Engineer: The target is bacterial Immunity protein 35: MTPQTFRKKPVEIQARQLTAENVAEVAEWCGGLNVADLEWDYSQGAYYVPDGGGYVFAPFKTPGLVIRTLEGDHFAELTSFVICGVKGEFYSCKADIFAATYERI

The starting antibody Fv, numbered sequentially along each chain, is: VH: EVKLVESGGGLVKPGGSLKLSCTASGIYFSYFAMSWVRQIPEKRLEWVASIESDGSTDYPDSVKGRFTISRDNVRNILYLQMSSLRSEDTALYYCAREPGFTYWGQGTLVTVSS VL: DIVMTQAAFSNPVTLGTSASISCRSTKSLYNAFGGDLLYWYLQKPGQSPQLLIYQAKKRFSGVPDRFSSSGSGTDFTLRISRVEAEDVGVYYCAQDLELPYTFGGGTKLEIK

A model of the two together, with the target as the first chain:
């Protein structure tokens, strides 16, 4: 079975780059968890999410946000881009991957 | 219950080598950064190595180039490879879970003597 | 490097009275993440260190409320009210704000 060549269809998405100044606003936009709002539990080694949210594993002392998906929790560090995909799903990628993959229109 | 158990200490001559192990249970080992901390008898504690979950390592100048920290995330084992050992490396070696050295093992004694 | 300074001995204390142990750092231990990255440990005779206080002020799980800690920035104090015989040992402070991570020299608590 030989590989076939395909060209990716161009699609338009919405994205915001995380900064120290906008993490809270981006978290609200994507429904994510700003780790600065969460308390670190030293015994569990994780951030506690109130109101029955359990724990999220994200790096200690690292600003950013967590996007909770059915596949698991995804941590987006500062400088990453948070992306709203074509089906309304949120995910993130590092700035160099974003620059290689997307362009402003 | 978190349990950290060090092993592999012993007597070694100056210039020799020794590899320490720390077996971890009761924690999600592959998630955490881990440390080795040593204690010179009746004296101070000294951090000597850290390894992050992604394998990134850090060392103080006193051991850099001579000690290598590593981990086996499948077997939940932390290692410290010590080379070019000196008499001042004589100490009780603990493994500890970062951040804040929250959990410690019982320690394993390394004696460097001619 | 951040130097952590403790006196080697506390004054011997009578059971049931209070003791205080000081720790100073050469640099502020404040972190924007939620305070001072200062930790207190007790090493009882023949045992490994055990965590008492994290983030300068918070008691770790299972630590009795007669242990408390105050201070900020560069000056920190561990206070033990109603000292018990089981409190005998060496108390260490430490920081993990920046590499290399460093410990104080330890303060030995003795009972009269």
């Amino acid at each position: 079975m030989t590989p076939q060549t395909f060209r990716k269809k161009p699609v338009e998405i919405q994205a915001r780059q995380l900064t120290a100044e906008n993490v809270a606003e981006v978290a609200e936009w994507c429904g994510g968890l700003n780790v600065a709002d969460l308390e670190w539990d030293y015994s569990q080694g994780a951030y506690y999410v109130p109101d029955g949210g359990g724990y999220v594993f994200a790096p200690f002392k690292t600003p950013g946000l967590v996007i909770r998906t059915l596949e698991g929790d995804h941590f987006a560090e500062l400088t990453s881009f948070v992306i709203c995909g074509v089906k309304g799903e949120f995910y993130s990628c590092k700035a160099d991957i974003f620059a290689a993959t997307y362009e402003r229109i | 219950e978190v349990k950290l158990v060090e092993s592999g200490g012993g007597l070694v001559k100056p210039g020799g080598s020794l590899k320490l192990s720390c077996t971890a249970s009761g924690i999600y080992f592959s998630y955490f950064a881990m440390s080795w901390v040593r204690q010179i008898p009746e004296k101070r504690l000294e951090w000597v190595a850290s390894i992050e979950s992604d394998g990134s390592t850090d060392y103080p100048d006193s051991v850099k180039g001579r000690f290598t920290i590593s981990r086996d995330n499948v077997r939940n084992i932390l290692y410290l490879q010590m080379s070019s050992l000196r008499s001042e490396d004589t100490a009780l070696y603990y493994c500890a879970r970062e951040p804040g050295f929250t959990y410690w093992g019982q320690g394993t004694l390394v004696t460097v003597s001619s | 490097d951040i130097v952590m300074t403790q006196a080697a001995f506390s004054n011997p204390v009578t059971l049931g009275t209070s003791a205080s142990i000081s720790c100073r750092s050469t640099k502020s231990l404040y972190n924007a993440f939620g305070g001072d990255l200062l930790y207190w440990y007790l090493q009882k005779p023949g045992q490994s260190p055990q965590l008492l206080i994290y983030q300068a002020k918070k008691r770790f799980s299972g630590v009795p409320d007669r242990f408390s800690s105050s201070g900020s920035g560069t000056d920190f104090t561990l206070r033990i009210s109603r000292v018990e015989a089981e409190d005998v040992g060496v108390y260490y402070c430490a920081q993990d704000l920046e590499l290399p991570y460093t410990f104080g020299g330890g303060t030995k608590l003795e009972i009269k």

Analyst: All structures and binding outcomes here are computed predictions, untested by experiment.

Engineer: The first design is light Ala32Lys + Gly34His. Neither original residue has a steady target contact. Does it bind worse than the start?

Analyst: No, it is predicted to bind better and becomes the working design. Light His34 packs against target Tyr47 and Phe60, hydrogen bonding to Tyr47 and the Phe60 backbone. Light Lys32 finds no lasting partner, so the histidine is the likelier contributor, though neither change is isolated.

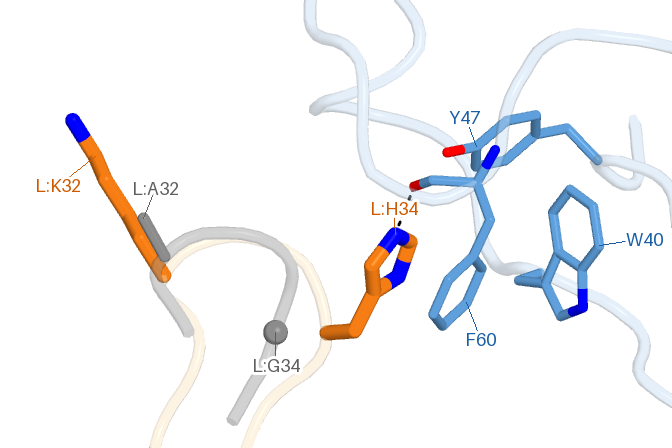
Light Gly34His + Ala32Lys, with old side chains gray, new ones orange, and target Trp40, Tyr47 and Phe60 blue. Each close-up shows one of several predicted models, with close polar atoms joined by dashes; some don't hold up in repeat predictions, and the text doesn't count them.

Engineer: Heavy Gly100 grazes target Tyr42, and light Phe33 rests against target Ala36 and Pro63. Summarise the consequence of heavy Gly100Ile + light Phe33Met.

Analyst: Greatly reduced predicted binding, so both are dropped. No reliable pose emerges to explain it. Isoleucine might crowd a loop that needs glycine, but either change could be responsible.

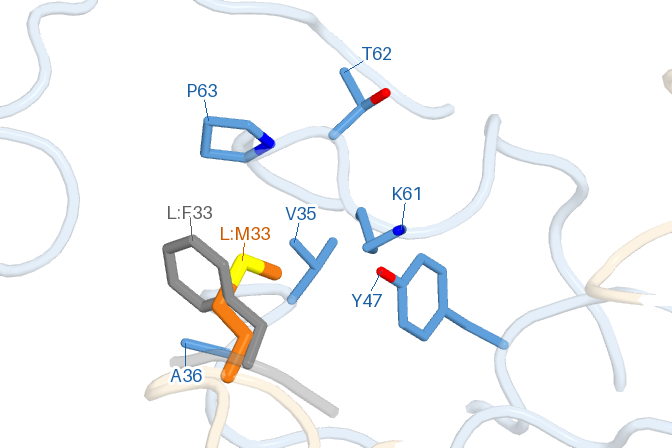
Light Phe33Met with target Ala36, Lys61 and Pro63.

Engineer: Is light His34Arg favourable? It replaces the ring that packs and hydrogen bonds with target Tyr47 and Phe60.

Analyst: No, the prediction is unfavourable, and histidine stays. Arginine keeps those contacts and adds a bond to the target Val35 backbone, while light Phe33 gains packing. However, heavy Pro99 loses target Tyr42, and light Leu97 loses its backbone bond to target Lys61. The longer side chain may shift the fit elsewhere.

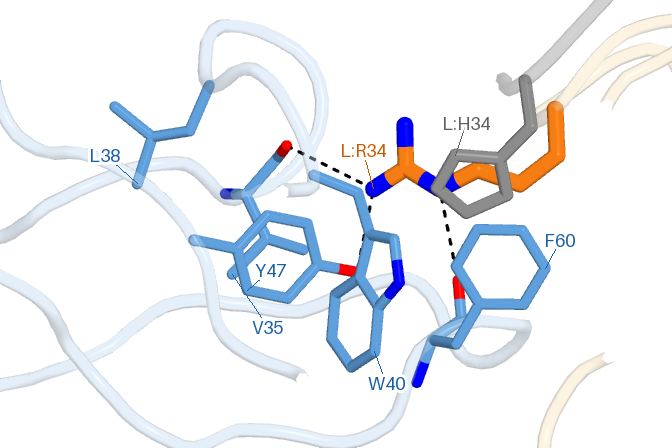
Light His34Arg with target Val35, Tyr47 and Phe60.

Engineer: Heavy Tyr31 lies against target Phe57, and heavy Phe32 against target Gly45. What's the verdict on heavy Tyr31Met + Phe32Gln?

Analyst: Favourable: predicted binding improves greatly, and both join the working design. Methionine retains the Phe57 packing, while glutamine hydrogen bonds to the backbone of target Gln44 and Gly45. An amide probably suits that exposed backbone better than a nonpolar ring, although the gain belongs to the pair.

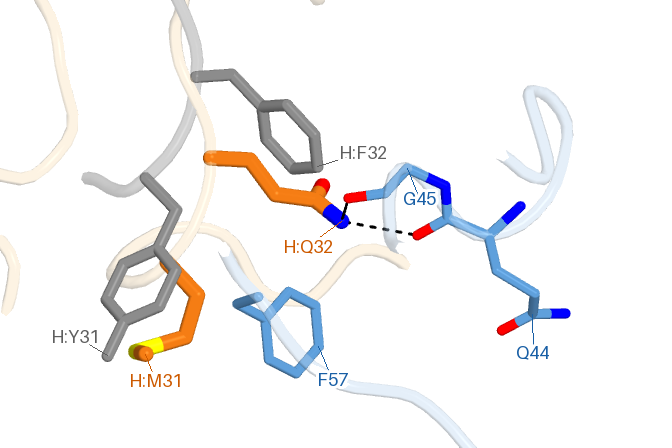
Heavy Tyr31Met + Phe32Gln with target Gln44, Gly45 and Phe57.

Engineer: Heavy Pro99 nestles against target Trp40, Tyr42 and Phe60, and the light Asp96 backbone bonds to target Lys61. Does heavy Pro99Met + light Asp96Tyr disrupt association?

Analyst: Yes, severely in the prediction, so neither is kept. Tyrosine preserves the backbone bond and adds packing on Lys61, but methionine loses Tyr42, and light His34 loses its bond to target Tyr47. The cost could come from removing proline's rigidity, a negative charge near lysine, or both.

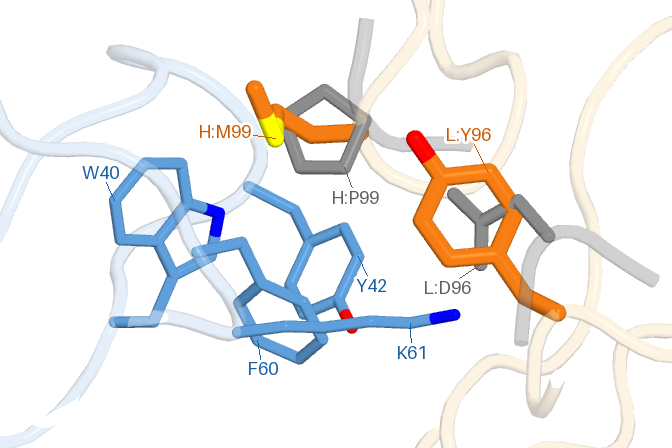
Heavy Pro99Met + light Asp96Tyr with target Trp40, Tyr42, Phe60 and Lys61.

Engineer: Heavy Gln32 bonds to target Gln44 and Gly45, while light Phe60 covers target Tyr42 and Ser43. Is heavy Gln32Tyr + light Phe60Ile worse than the working design?

Analyst: Yes, it is predicted to be far worse and is set aside. Tyrosine keeps both backbone bonds, but isoleucine reaches only Tyr42. Hydrogen bonds to target Ser43, Phe60 and Lys61 disappear elsewhere, suggesting that the altered shapes unsettle the wider interface.

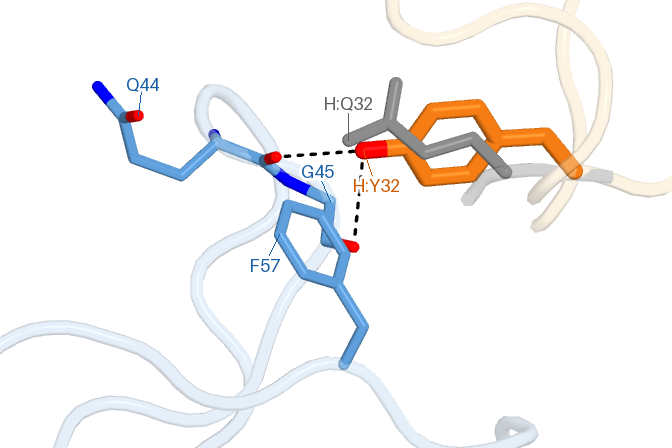
Heavy Gln32Tyr with target Gln44, Gly45 and Phe57.

Engineer: Light Phe60His + Glu98Asn replaces that same ring and a glutamate that just brushes target Lys61. Summarise the effect.

Analyst: Predicted binding is essentially unaltered, and the working design stands. Histidine keeps target Ser43, and asparagine remains marginal. Both light His60 and heavy Thr102 lose target Tyr42, while heavy Tyr103 gains packing on Ser43. Covering Ser43 may be the ring's more useful role.

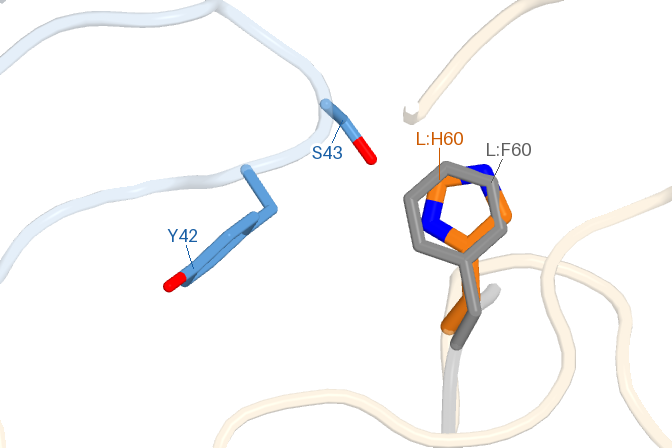
Light Phe60His with target Tyr42 and Ser43.

Engineer: Is light Tyr54Leu + Glu98Ser favourable? The framework tyrosine leans on target Tyr42, and the glutamate skims target Lys61.

Analyst: It is predicted to be neutral and is not adopted. Leucine still meets Tyr42, and serine hardly reaches Lys61. An aliphatic side chain appears sufficient at light position 54.

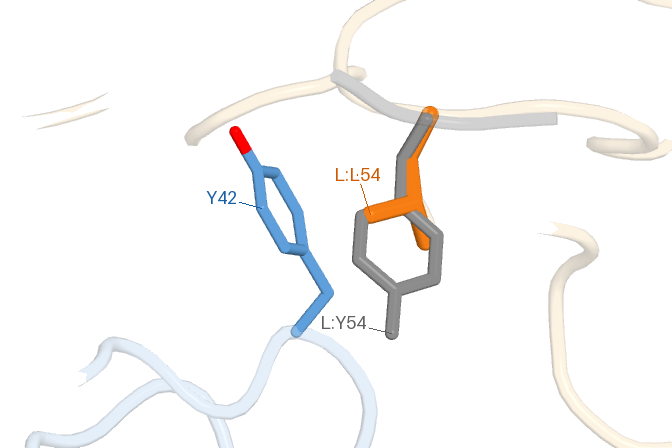
Light Tyr54Leu with target Tyr42.

Engineer: What's the verdict on heavy Pro99His alone, where proline meets target Trp40, Tyr42 and Phe60?

Analyst: Unfavourable, with weaker predicted binding, so proline stays. Histidine keeps Trp40 and Phe60, but both it and heavy Thr102 lose Tyr42. Methionine misses the same residue, which suggests that proline's compact ring fits this aromatic cluster better than larger side chains.

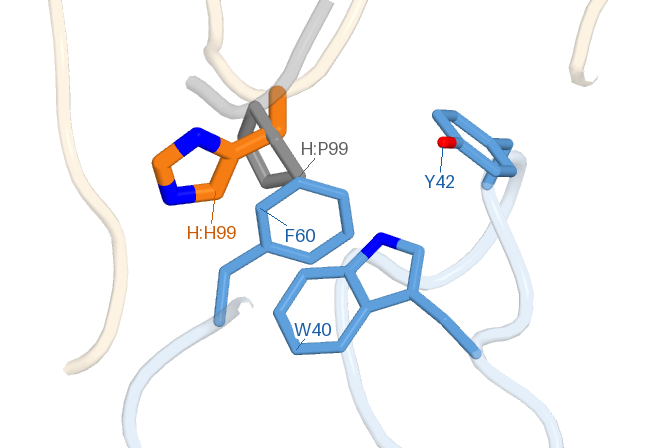
Heavy Pro99His with target Trp40, Tyr42 and Phe60.

Engineer: Heavy Tyr28 sits against target Phe57. Does heavy Tyr28Arg disrupt association?

Analyst: No, modelled association is about the same, and tyrosine is retained. Arginine also lies against Phe57, so its long side chain can apparently stand in for the ring. Heavy Gln32 loses its bond to target Gln44 with no evident net cost.

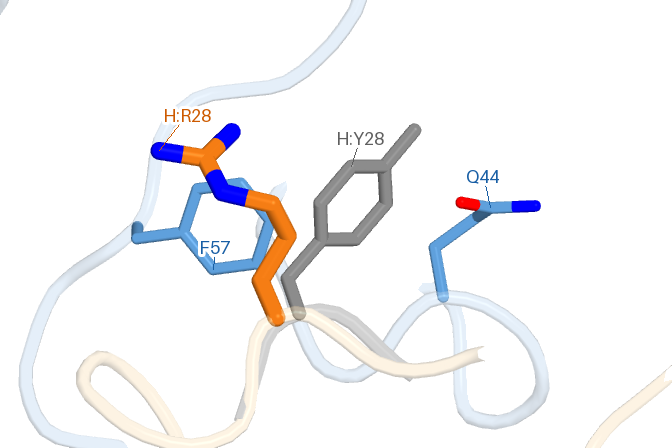
Heavy Tyr28Arg with target Gln44 and Phe57.

Engineer: Light Tyr54 contacts target Tyr42, and light Asp96 bonds through its backbone to target Lys61. Is light Tyr54Gly + Asp96Val worse at binding?

Analyst: Yes, far worse by prediction, and both are discarded. Valine keeps the backbone bond, but glycine has no stable contact. The heavy chain also loses Pro99 packing on target Tyr42 and bonds to target Gly45 and Ser43. That target loop probably loses support, though removing aspartate's charge may matter too.

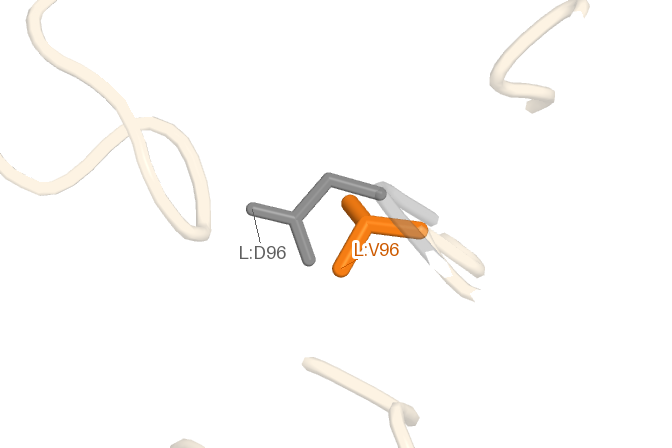
Light Asp96Val, with no target residue near enough to draw.

Engineer: Light Tyr39 packs and hydrogen bonds with target Tyr42, and the light Leu97 backbone bonds to target Lys61. Summarise the consequence of light Tyr39Arg + Leu97Asp.

Analyst: Sharply reduced predicted binding, so neither carries forward. The modelled arrangement is too uncertain to assign contacts. Burying a charge beside Tyr42 could be costly, but the aspartate cannot be ruled out.

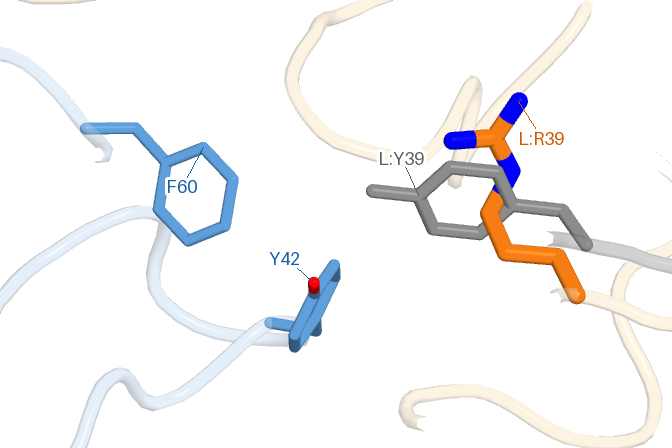
Light Tyr39Arg with target Tyr42 and Phe60.

Engineer: Is light His34Glu + Phe60Thr favourable? The histidine engages target Tyr47 and Phe60, and the light phenylalanine covers target Tyr42 and Ser43.

Analyst: No, it is predicted to be strongly unfavourable, leaving the working design unchanged. Glutamate bonds to Tyr47 and touches target Phe60 and Lys61, but lacks histidine's Tyr47 packing and backbone bond. Threonine makes no consistent contact. Losing two ring surfaces plausibly explains the drop.

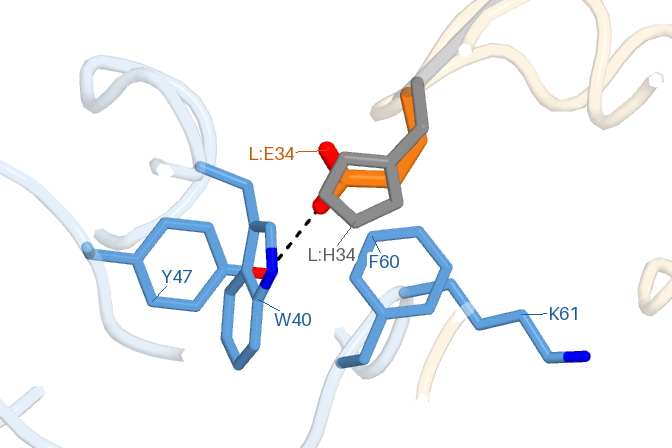
Light His34Glu with target Trp40, Tyr47, Phe60 and Lys61.

Engineer: Heavy Tyr28 touches target Phe57, and light Leu37 fits against target Phe60 and Lys61. What's the verdict on heavy Tyr28Thr + light Leu37Gly?

Analyst: Unfavourable, with much weaker computed binding, so both are dropped. Threonine still reaches Phe57, but glycine loses leucine's packing, and hydrogen bonds to target Gln44, Phe60 and Lys61 vanish elsewhere. Since heavy position 28 tolerates arginine, the missing leucine is the likelier cause.

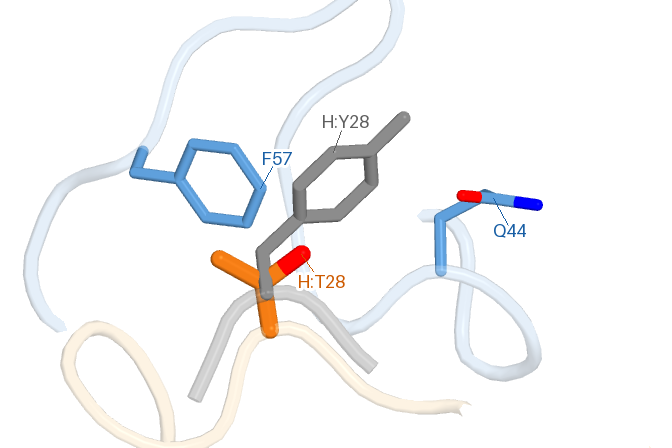
Heavy Tyr28Thr with target Gln44 and Phe57.

Engineer: Heavy Tyr103 hydrogen bonds to the side chain and backbone of target Ser43. Does heavy Tyr103Phe disrupt association?

Analyst: No, predicted association is essentially unaffected, and tyrosine stays. Without the hydroxyl, the ring only grazes Ser43. Those bonds may gain little over bonding to water.

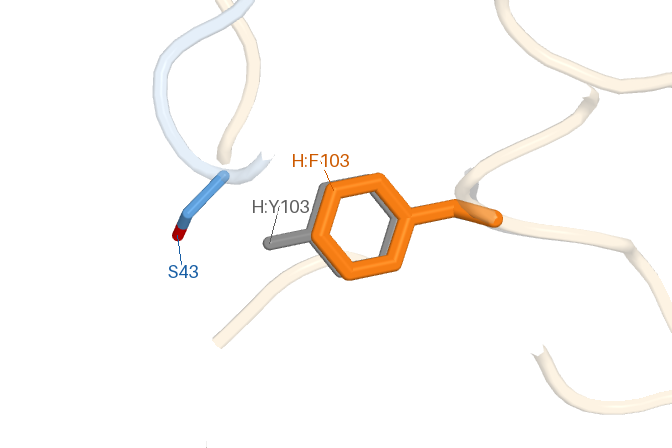
Heavy Tyr103Phe with target Ser43.

Engineer: Light Phe33 rests on target Ala36 and Pro63. Is light Phe33Leu worse than the working design?

Analyst: No, it is predicted to bind better and is kept. Leucine preserves both contacts and adds target Lys61 and Thr62. Its smaller, branched shape probably follows this loop more closely than a flat ring does.

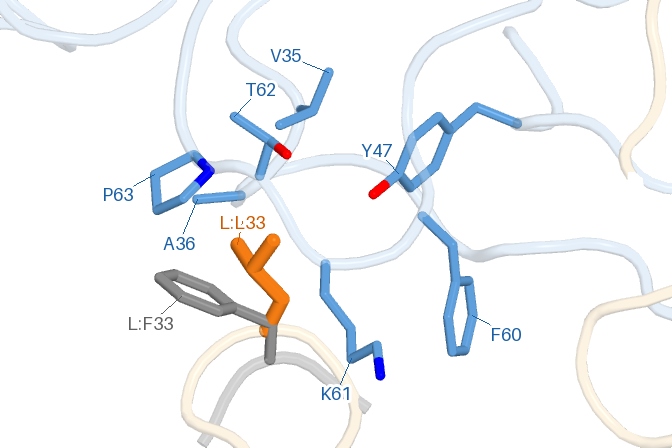
Light Phe33Leu with target Ala36, Lys61, Thr62 and Pro63.

Engineer: Which design is best overall?

Analyst: The one with heavy Tyr31Met + Phe32Gln and light Ala32Lys + Phe33Leu + Gly34His. Its interface is confidently modelled, and its predicted binding is far better than the start's: VH: EVKLVESGGGLVKPGGSLKLSCTASGIYFSMQAMSWVRQIPEKRLEWVASIESDGSTDYPDSVKGRFTISRDNVRNILYLQMSSLRSEDTALYYCAREPGFTYWGQGTLVTVSS VL: DIVMTQAAFSNPVTLGTSASISCRSTKSLYNKLHGDLLYWYLQKPGQSPQLLIYQAKKRFSGVPDRFSSSGSGTDFTLRISRVEAEDVGVYYCAQDLELPYTFGGGTKLEIK

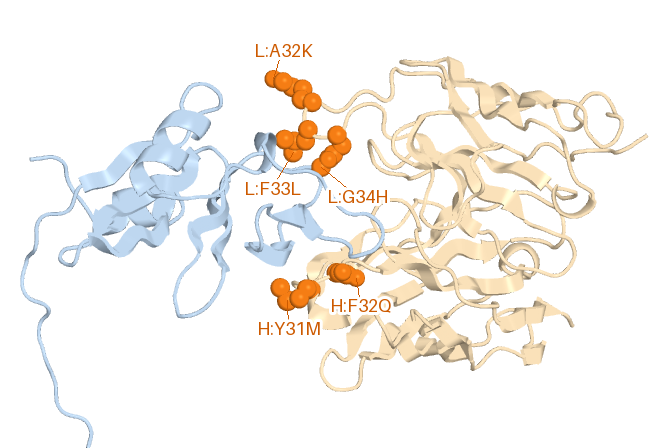
The final complex, with the target pale blue, the binder pale orange and changed side chains as orange spheres.

Engineer: What does this target want from a binder?

Analyst: The predictions favour enclosing target Tyr42 with compact heavy Pro99, aromatic light Tyr39 and a packing side chain, tyrosine or leucine, at light 54. Next door, they favour a ring at light 60 over target Ser43. Glutamine at heavy 32 bonds to the target Gln44 and Gly45 backbone, and is favoured together with methionine at heavy 31 against target Phe57.

Around target Tyr47 and the loop from Phe60 to Pro63, they favour histidine at light 34 and leucines at light 33 and 37, with the light 96 and 97 backbones holding target Lys61. Heavy 28, heavy 103 and light 98 allow some variation.

The predictions argue against bulk at heavy 99 and arginine at light 34. With less certainty, because the changes come in pairs, they also disfavour enlarging heavy Gly100, replacing light Asp96, putting charges at light 39 and 97, or cutting packing residues down to glycine.